User: A tryptophan on a helix stands out on this target, a GyrI-like small molecule binding domain-containing protein from Bacteroidota. How does the starting antibody Fv meet it? These are the sequences.
Target: MFTVKKIKAPVHIYFITQYPFPAGISKAWLELESYISERAGIKFYGVFDGQQYLAGCDSPNKLSVSRESLQEYIIPAGTYLAHTIHNWQDKKELIALTFQRMEEEPGCDKDSEDIEFYRSNTELVCLKSMK
Starting design, heavy chain then light chain: VH: EVQLVESGGGLIQPGGSLRLSCVVSGFTIGDSIMSWIRQAPGKGLEWVSVINFFGYIYYADSVKGRFTISRDSSQNTLYLQMNSLRAEDTAVYYCARLTRNSAAWGQGTLVTVSS VL: DIQMTQSPSPLSASVGDRVTITCQASQDIKNILNWYQQKPGKAPKLLIHDASSLQAGVPSRFSGSGSGTDFTFTISSLQPEDIATYYCQQLKSYPRTFGGGTKVEIK

The two are predicted to dock like this:
Amino acid sequence: MFTVKKIKAPVHIYFITQYPFPAGISKAWLELESYISERAGIKFYGVFDGQQYLAGCDSPNKLSVSRESLQEYIIPAGTYLAHTIHNWQDKKELIALTFQRMEEEPGCDKDSEDIEFYRSNTELVCLKSMK
Amino acid sequence: EVQLVESGGGLIQPGGSLRLSCVVSGFTIGDSIMSWIRQAPGKGLEWVSVINFFGYIYYADSVKGRFTISRDSSQNTLYLQMNSLRAEDTAVYYCARLTRNSAAWGQGTLVTVSS
Amino acid sequence: DIQMTQSPSPLSASVGDRVTITCQASQDIKNILNWYQQKPGKAPKLLIHDASSLQAGVPSRFSGSGSGTDFTFTISSLQPEDIATYYCQQLKSYPRTFGGGTKVEIK
């Protein structure tokens, strides 16, 4: 069962570069995490645009790299389908399935990016835009 | 206080298997990038493997297909399962938390592969 | 894989000498290179990160420079306690390869 979530203000996400899906997913995360000494307080996001995958975070000041080396992705304000995967690290196969099922929901923007919000080590929120 | 303590090293015949353990304290292993690095006697450091916050894993080509890195967050322990051991795998094996700007190392555990 | 070529190895010098160690990467690693000191029987210790940034508590006689493919580690005035093997490591991409090491000895 999907829920509807309203994102009231744009969310700014910072990342190093994009990688081809699916082979580049692990490389994206390993690269981003290499700039982090302390994880606490950082919100992580994955974004897939249909071809390219990026791994990013909300806390550019906690990355040991200059801002000039970072790219920015903006999650627009708006209404989103949402689903939380609990203990997601053991259930990574459910991520793609969740987005496939979201695309079957009335009002889903099927052409929008798949957004993965890593709320914690145990909770991943899948987000997809509504029309 | 950050501590990393390796164990499980020893003498093994070629073709054998060993499992190394690294118990950590002072931090949560599931929130850390954890690596295995080895050093053959009298030789330099060789990067072996990494597991990140998200469970993504890389191996050096020299060990790929034979070694498996894993962790148990409930026991705060990193593992290295070593199969099909060869003489060239003889080394002190270090457990480490390495980021771009910080490092914490264990004391190492010796693995000797000899007939 | 990115290969790291480190020289000289070994190196003998007198107390008070300026010691220079170089590390060359097989491809551009920007400034994403760390220097370690390892004393016999001990685990390595991080001295310098991002090519030139000293770790807290590391004496100012240690320094690093370079970017791209060519990197230099310098001890401005060698002390007896600096007898060790020094390693560079690139952290730009996996595998995060080490240089071959430079054993520094006192004449």

Expert: The tryptophan is target W29. H:F54 and H:Y56 both lie against it, and H:F54 also reaches target F44, W88 and Y118. Around this greasy patch are charged and polar residues, notably target E33, R39 and S34. Numbering runs sequentially along each chain. Structures and outcomes alike are computed: each result is a forecast of how binding would shift, and no one has measured it.

User: Take H:D31→S, H:N52→Y and L:Y94→I together. H:D31 lies against target R39 and hydrogen-bonds to N121, H:N52 touches L30 and E33 with a hydrogen bond to E33, and L:Y94 covers L30. What happens?

Expert: The triple mutant is predicted to bind far worse, so the starting design remains the best design so far. The model finds no reliable placement for the new side chains, so there are no new contacts to interpret. One possible factor is that tyrosine is much bulkier than asparagine at H:52, but the three mutations can't be separated.

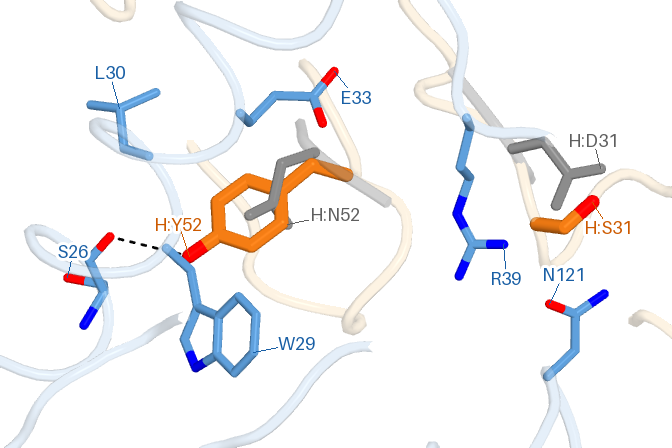
Close-up of H:N52→Y and H:D31→S near target W29, L30, E33, R39 and N121, with the old side chains gray, the new ones orange and the target's residues blue. Throughout, dashed lines are the polar contacts of just the one model drawn; some don't hold up in repeat predictions, and the text doesn't count them.

User: Now H:R100→S alone, in the starting design. The arginine rests on target Y35, and its side chain hydrogen-bonds to the backbone of S64. Does a much smaller residue cope?

Expert: This mutation is predicted to be neutral, and the arginine stays. H:S100 still touches target Y35, hydrogen-bonds to S64, and gains a backbone-to-backbone hydrogen bond with S34. Serine is small but polar, which probably lets it make up for the lost arginine.

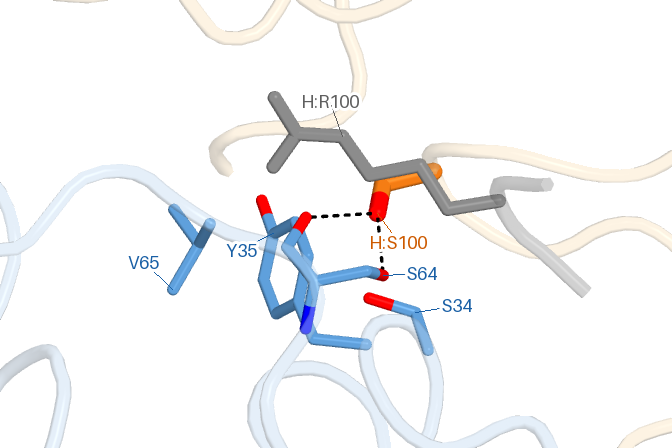
Close-up of H:R100→S beside target S34, Y35, S64 and V65.

User: Next come H:N52→S, H:I57→T and L:I32→H. H:N52 has the contacts with target L30 and E33 described earlier, H:I57 has no steady contact, and L:I32 lies against Y35.

Expert: Together they are predicted to improve binding, and this becomes the best design so far. H:S52 keeps the hydrogen bond to target E33 and its contact with L30. H:T57 only grazes L30, and L:H32 only grazes Y35. Nearby, H:V50 now meets L30, and the backbone of H:F54 hydrogen-bonds to E33. A small polar residue at H:52 seems to suit the acidic E33, though the gain belongs to the trio.

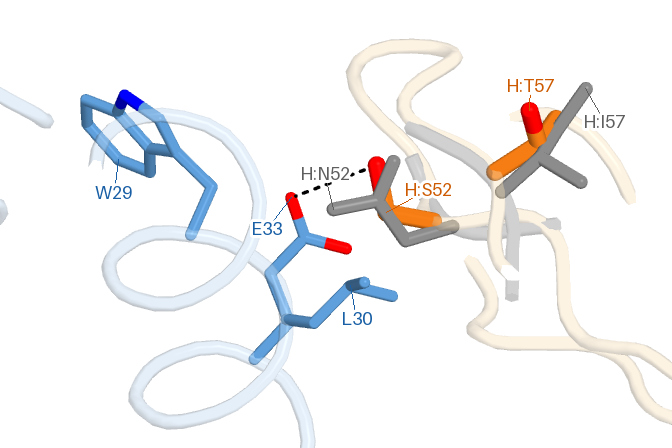
Close-up of H:N52→S and H:I57→T near target W29, L30 and E33.

User: From that design, try H:G30→S. The glycine makes only slight contact with target R39 and N121. Does adding a hydroxyl help?

Expert: The design is predicted to bind about as well as before, so H:G30 is kept. H:S30 does hydrogen-bond to target R39, but through its backbone, and H:F53 picks up contact with I36. The serine's own side chain appears to add little.

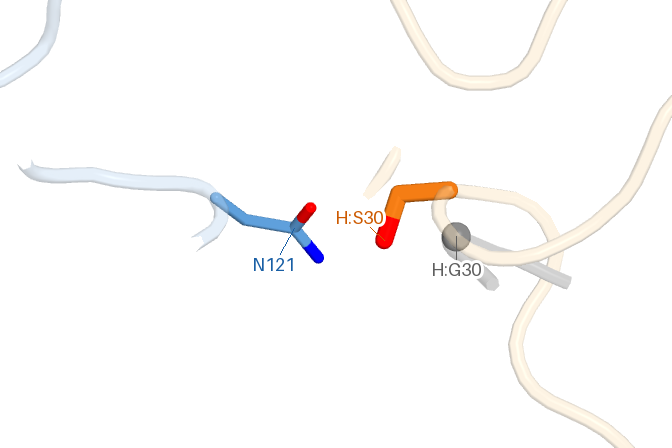
Close-up of H:G30→S near target N121.

User: What about L:Y94→F? The tyrosine lies against target L30, and the mutation removes only its hydroxyl.

Expert: Predicted binding hardly moves, so this one is neutral too, and the tyrosine stays. L:F94 covers target L30 just as the tyrosine did. The aromatic ring probably matters more here than the hydroxyl.

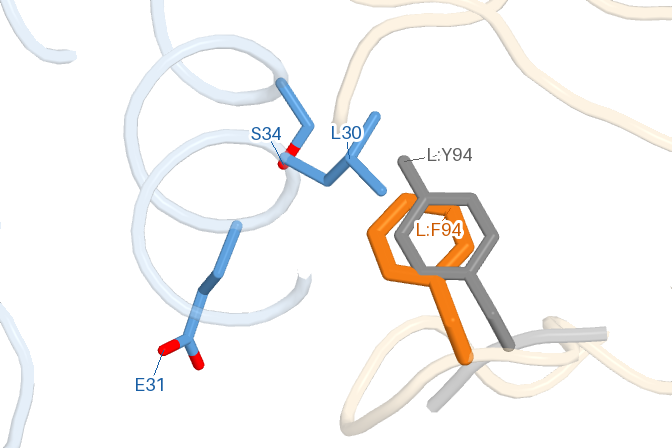
Close-up of L:Y94→F near target L30, E31 and S34.

User: Consider H:I33→V, H:F53→L and L:D50→E in one design. H:I33 rests on target S34. H:F53 touches E33, R39 and F44, with a backbone hydrogen bond to E33. L:D50 has no steady contact.

Expert: This combination is predicted to impair binding severely, and it is dropped. H:V33 loses target S34 and just brushes E33. H:L53 keeps the backbone hydrogen bond, E33 and F44, but not R39. L:E50 skims S64, while H:V50 lets go of L30. The two smaller heavy-chain side chains may fill the surface less well, but the blame can't be divided among the three.

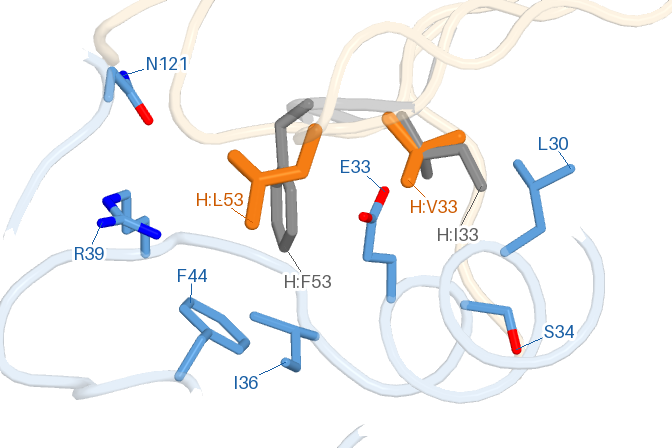
Close-up of H:F53→L and H:I33→V near target L30, E33, S34, I36, R39, F44 and N121.

User: Now H:N101→F, L:H32→I and L:R96→Y. H:N101 hydrogen-bonds to target S37, L:R96 does the same with S34, and L:H32 grazes Y35. Can extra hydrophobic and aromatic surface replace those polar contacts?

Expert: Not according to the prediction: the design is expected to bind more weakly, and the best design so far is unchanged. H:F101 lies against target Y35 and S64, L:Y96 only skims S34, and L:I32 has no steady contact. Two hydrogen bonds to serines disappear, which is a likely part of the loss, although no single mutation is isolated.

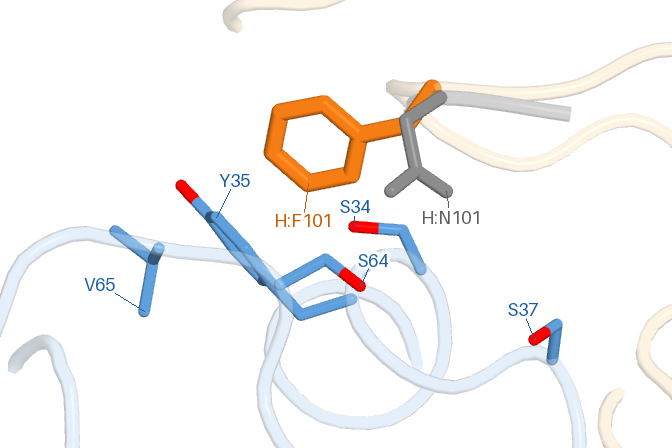
Close-up of H:N101→F near target S34, Y35, S37, S64 and V65.

User: H:S52→L is a cleaner test. The serine touches target L30 and hydrogen-bonds to E33. Would leucine do better beside L30?

Expert: As a single mutation, it is predicted to be strongly deleterious, so the serine stays. H:L52 touches both target L30 and E33, but its side chain cannot hydrogen-bond to the glutamate. The salt bridge between H:D31 and R39 also vanishes, as does the contact of H:V50 with L30. Losing polarity opposite an acidic residue is the likeliest reason.

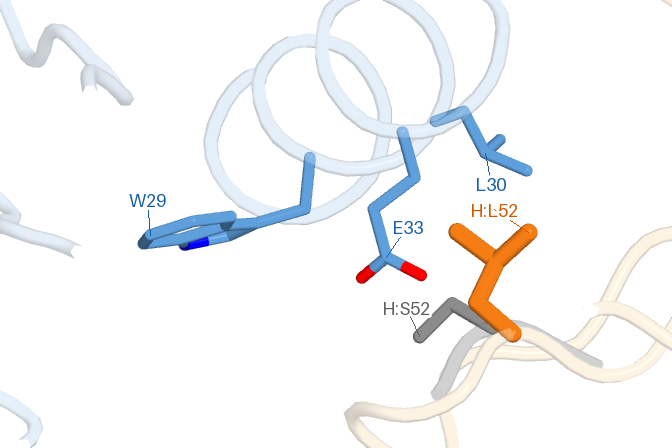
Close-up of H:S52→L near target W29, L30 and E33.

User: Then H:I29→V with H:I33→L. H:I29 has no steady contact with the target, and H:I33 rests on S34.

Expert: The pair is predicted to be beneficial and becomes the best design so far. H:L33 now reaches both target E33 and S34, and H:F53 adds I36. H:V29 still makes no steady contact. Leucine is the same size as isoleucine but branches differently, which may let it cover more here; any share owed to H:V29 can't be read from the contacts.

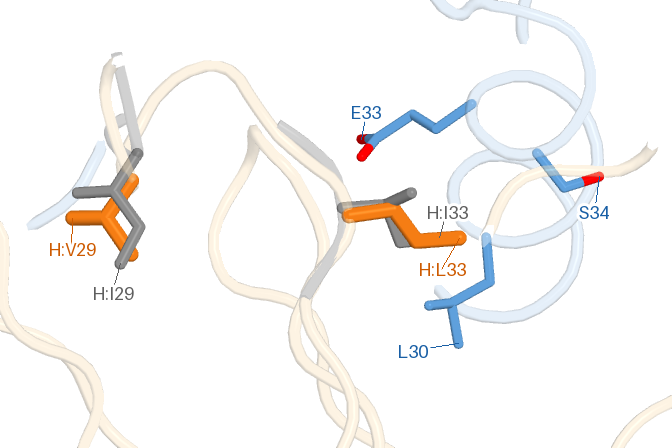
Close-up of H:I33→L and H:I29→V near target L30, E33 and S34.

User: On that design, try H:D31→E, H:S52→V and L:Y94→Q. H:D31 has a salt bridge and contact with target R39 plus a hydrogen bond to N121. H:S52 and L:Y94 have the contacts already described. The charge at H:31 is at least preserved.

Expert: Even so, the triple mutant is predicted to bind far worse and is set aside. H:E31 still lies against target R39, but the salt bridge and the hydrogen bond to N121 are gone. H:V52 touches L30 and E33 without a hydrogen bond, and L:Q94 merely grazes L30. Glutamate's extra length may spoil the fit at H:31, and valine, like leucine before it, is nonpolar opposite E33. Their separate shares remain unknown.

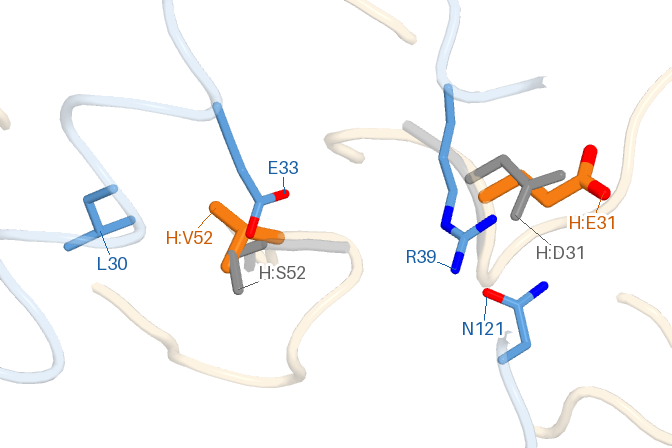
Close-up of H:D31→E and H:S52→V near target L30, E33, R39 and N121.

User: How about H:D31→Y, H:Y56→M and H:Y58→T? H:Y56 lies across target I25, S26, W29 and K92, while H:Y58 only skims L30.

Expert: Binding is predicted to be far weaker, so none of these is carried forward. H:Y31 touches target R39 and N121 but has no charge to pair with the arginine. H:M56 keeps S26 and W29 and loses I25 and K92, and H:T58 skims L30 as before. The missing negative charge and the lost aromatic ring are both plausible causes, untested separately.

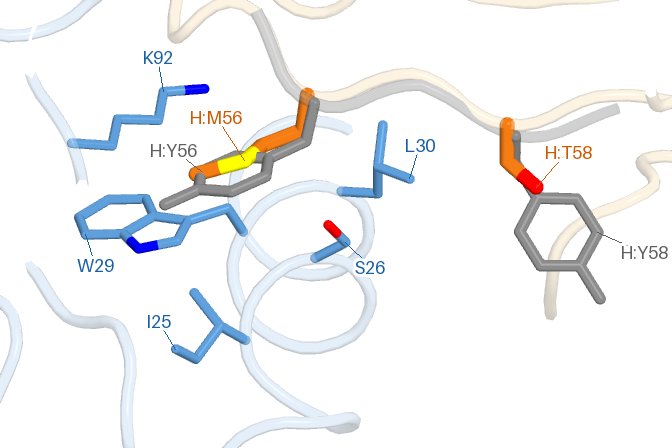
Close-up of H:Y56→M and H:Y58→T near target I25, S26, W29, L30 and K92.

User: Return to H:100 with H:R100→H. In the current best design, the arginine touches target S34 and Y35 and hydrogen-bonds to both, with a further backbone-to-backbone hydrogen bond to S34.

Expert: Here the single mutation is predicted to bind more tightly, giving a new best design so far. H:H100 repeats all of those contacts, and H:T99 now also meets target S34. So the contacts explain little of the gain. Histidine is smaller than arginine and aromatic, which may suit a spot next to a tyrosine.

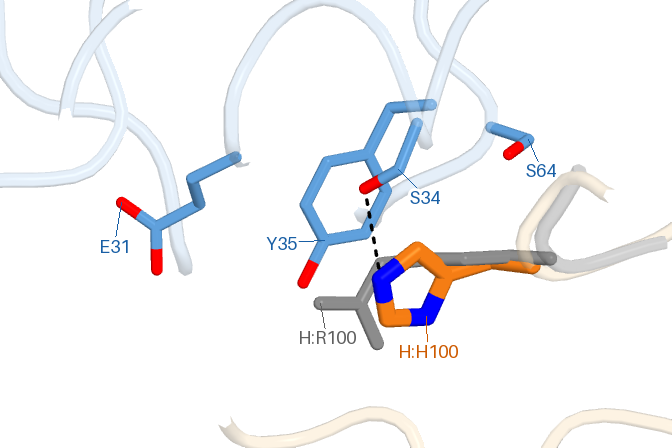
Close-up of H:R100→H near target E31, S34, Y35 and S64.

User: Next, H:D31→V, H:F54→I and H:S102→L. H:D31 still pairs with target R39 and N121. H:F54 touches W29, R39, F44, W88 and Y118, with backbone hydrogen bonds to E33 and K92. H:S102 hydrogen-bonds to S37.

Expert: The trio is predicted to be deleterious, and the best design so far stands. H:V31 touches target R39 without a salt bridge. H:I54 keeps W29, W88, Y118 and the backbone bond to E33, but loses R39, F44 and the bond to K92. H:L102 only brushes S37. Lost charge, aromaticity and polarity could each contribute.

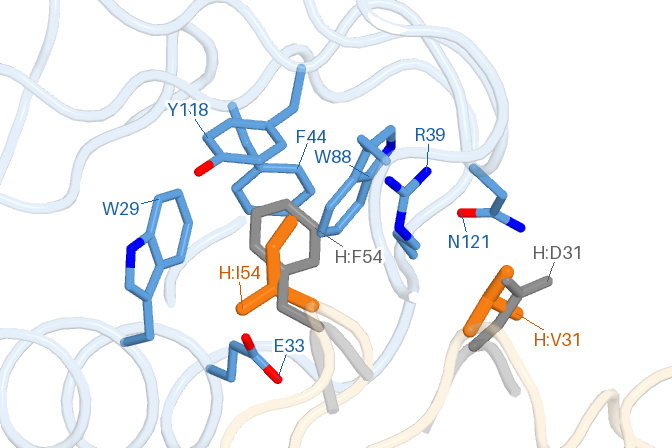
Close-up of H:F54→I and H:D31→V near target W29, E33, R39, F44, W88, Y118 and N121.

User: And H:S52→R, H:F54→A and H:S102→T, all replacing residues whose contacts we have covered?

Expert: This design is predicted to bind far worse and is rejected. The model doesn't settle on a trustworthy arrangement, so the contacts can't say why. Alanine is far smaller than phenylalanine and has no ring to offer the aromatic patch, which is one plausible reason among three mutations.

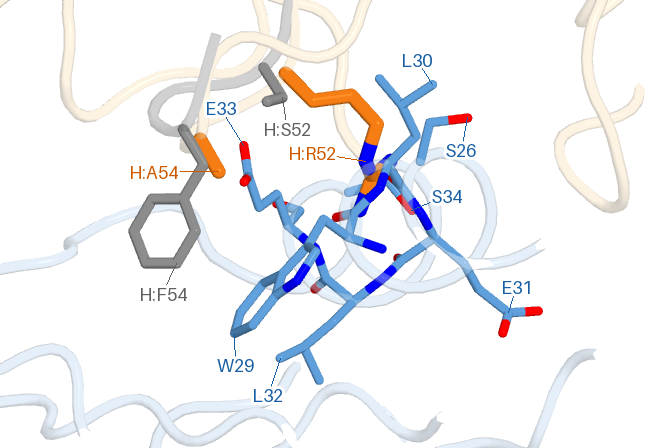
Close-up of H:F54→A and H:S52→R, with the variant laid onto the earlier design's pose, near target S26, W29, L30, E31, L32, E33 and S34.

User: Where does that leave the sequence?

Expert: The overall best is the design carrying H:I29→V, H:I33→L, H:N52→S, H:I57→T, H:R100→H and L:I32→H. It is predicted to bind far better than the start.
Final design, heavy chain then light chain: VH: EVQLVESGGGLIQPGGSLRLSCVVSGFTVGDSLMSWIRQAPGKGLEWVSVISFFGYTYYADSVKGRFTISRDSSQNTLYLQMNSLRAEDTAVYYCARLTHNSAAWGQGTLVTVSS VL: DIQMTQSPSPLSASVGDRVTITCQASQDIKNHLNWYQQKPGKAPKLLIHDASSLQAGVPSRFSGSGSGTDFTFTISSLQPEDIATYYCQQLKSYPRTFGGGTKVEIK

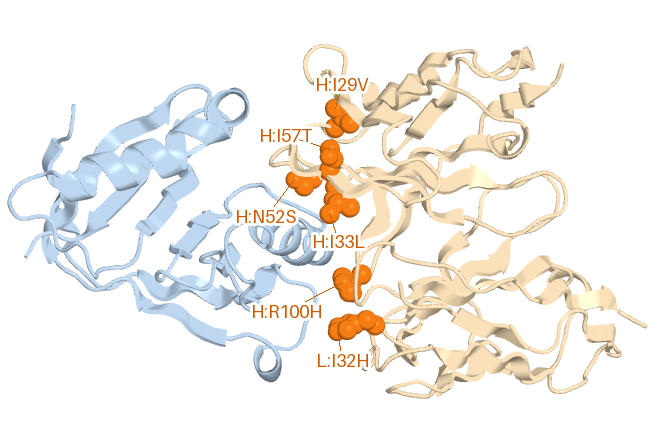
The whole final complex, with the target pale blue, the binder pale orange and the side chains that differ from the start shown as orange spheres.

User: So what does this target want from a binder?

Expert: The predictions favor an aromatic anchor, with H:F54 and H:Y56 covering the patch around target W29 and H:F53 reaching F44 and R39. Designs that swapped these rings for aliphatic side chains all fared worse, though always alongside other mutations.

Next to target E33, they favor a small polar residue at H:52. Leucine alone was strongly unfavorable there, and tyrosine, valine and arginine appeared only in poor combinations. At H:33, leucine came with a gain and valine with a loss, neither tested alone.

Opposite target R39 and N121, aspartate at H:31 looks worth keeping: serine, glutamate, tyrosine and valine all sat in designs that lost ground, but none was isolated. Near S34 and Y35, H:100 tolerates serine in the starting design, and histidine improves on arginine in the later one. L:94 accepts either tyrosine or phenylalanine over L30.

More tentatively, keep the polar residues that meet target serines: H:S102 with S37, and L:R96 with S34. What to avoid, on these predictions, is greasy bulk facing E33, loss of the negative charge facing R39, and loss of the rings over W29.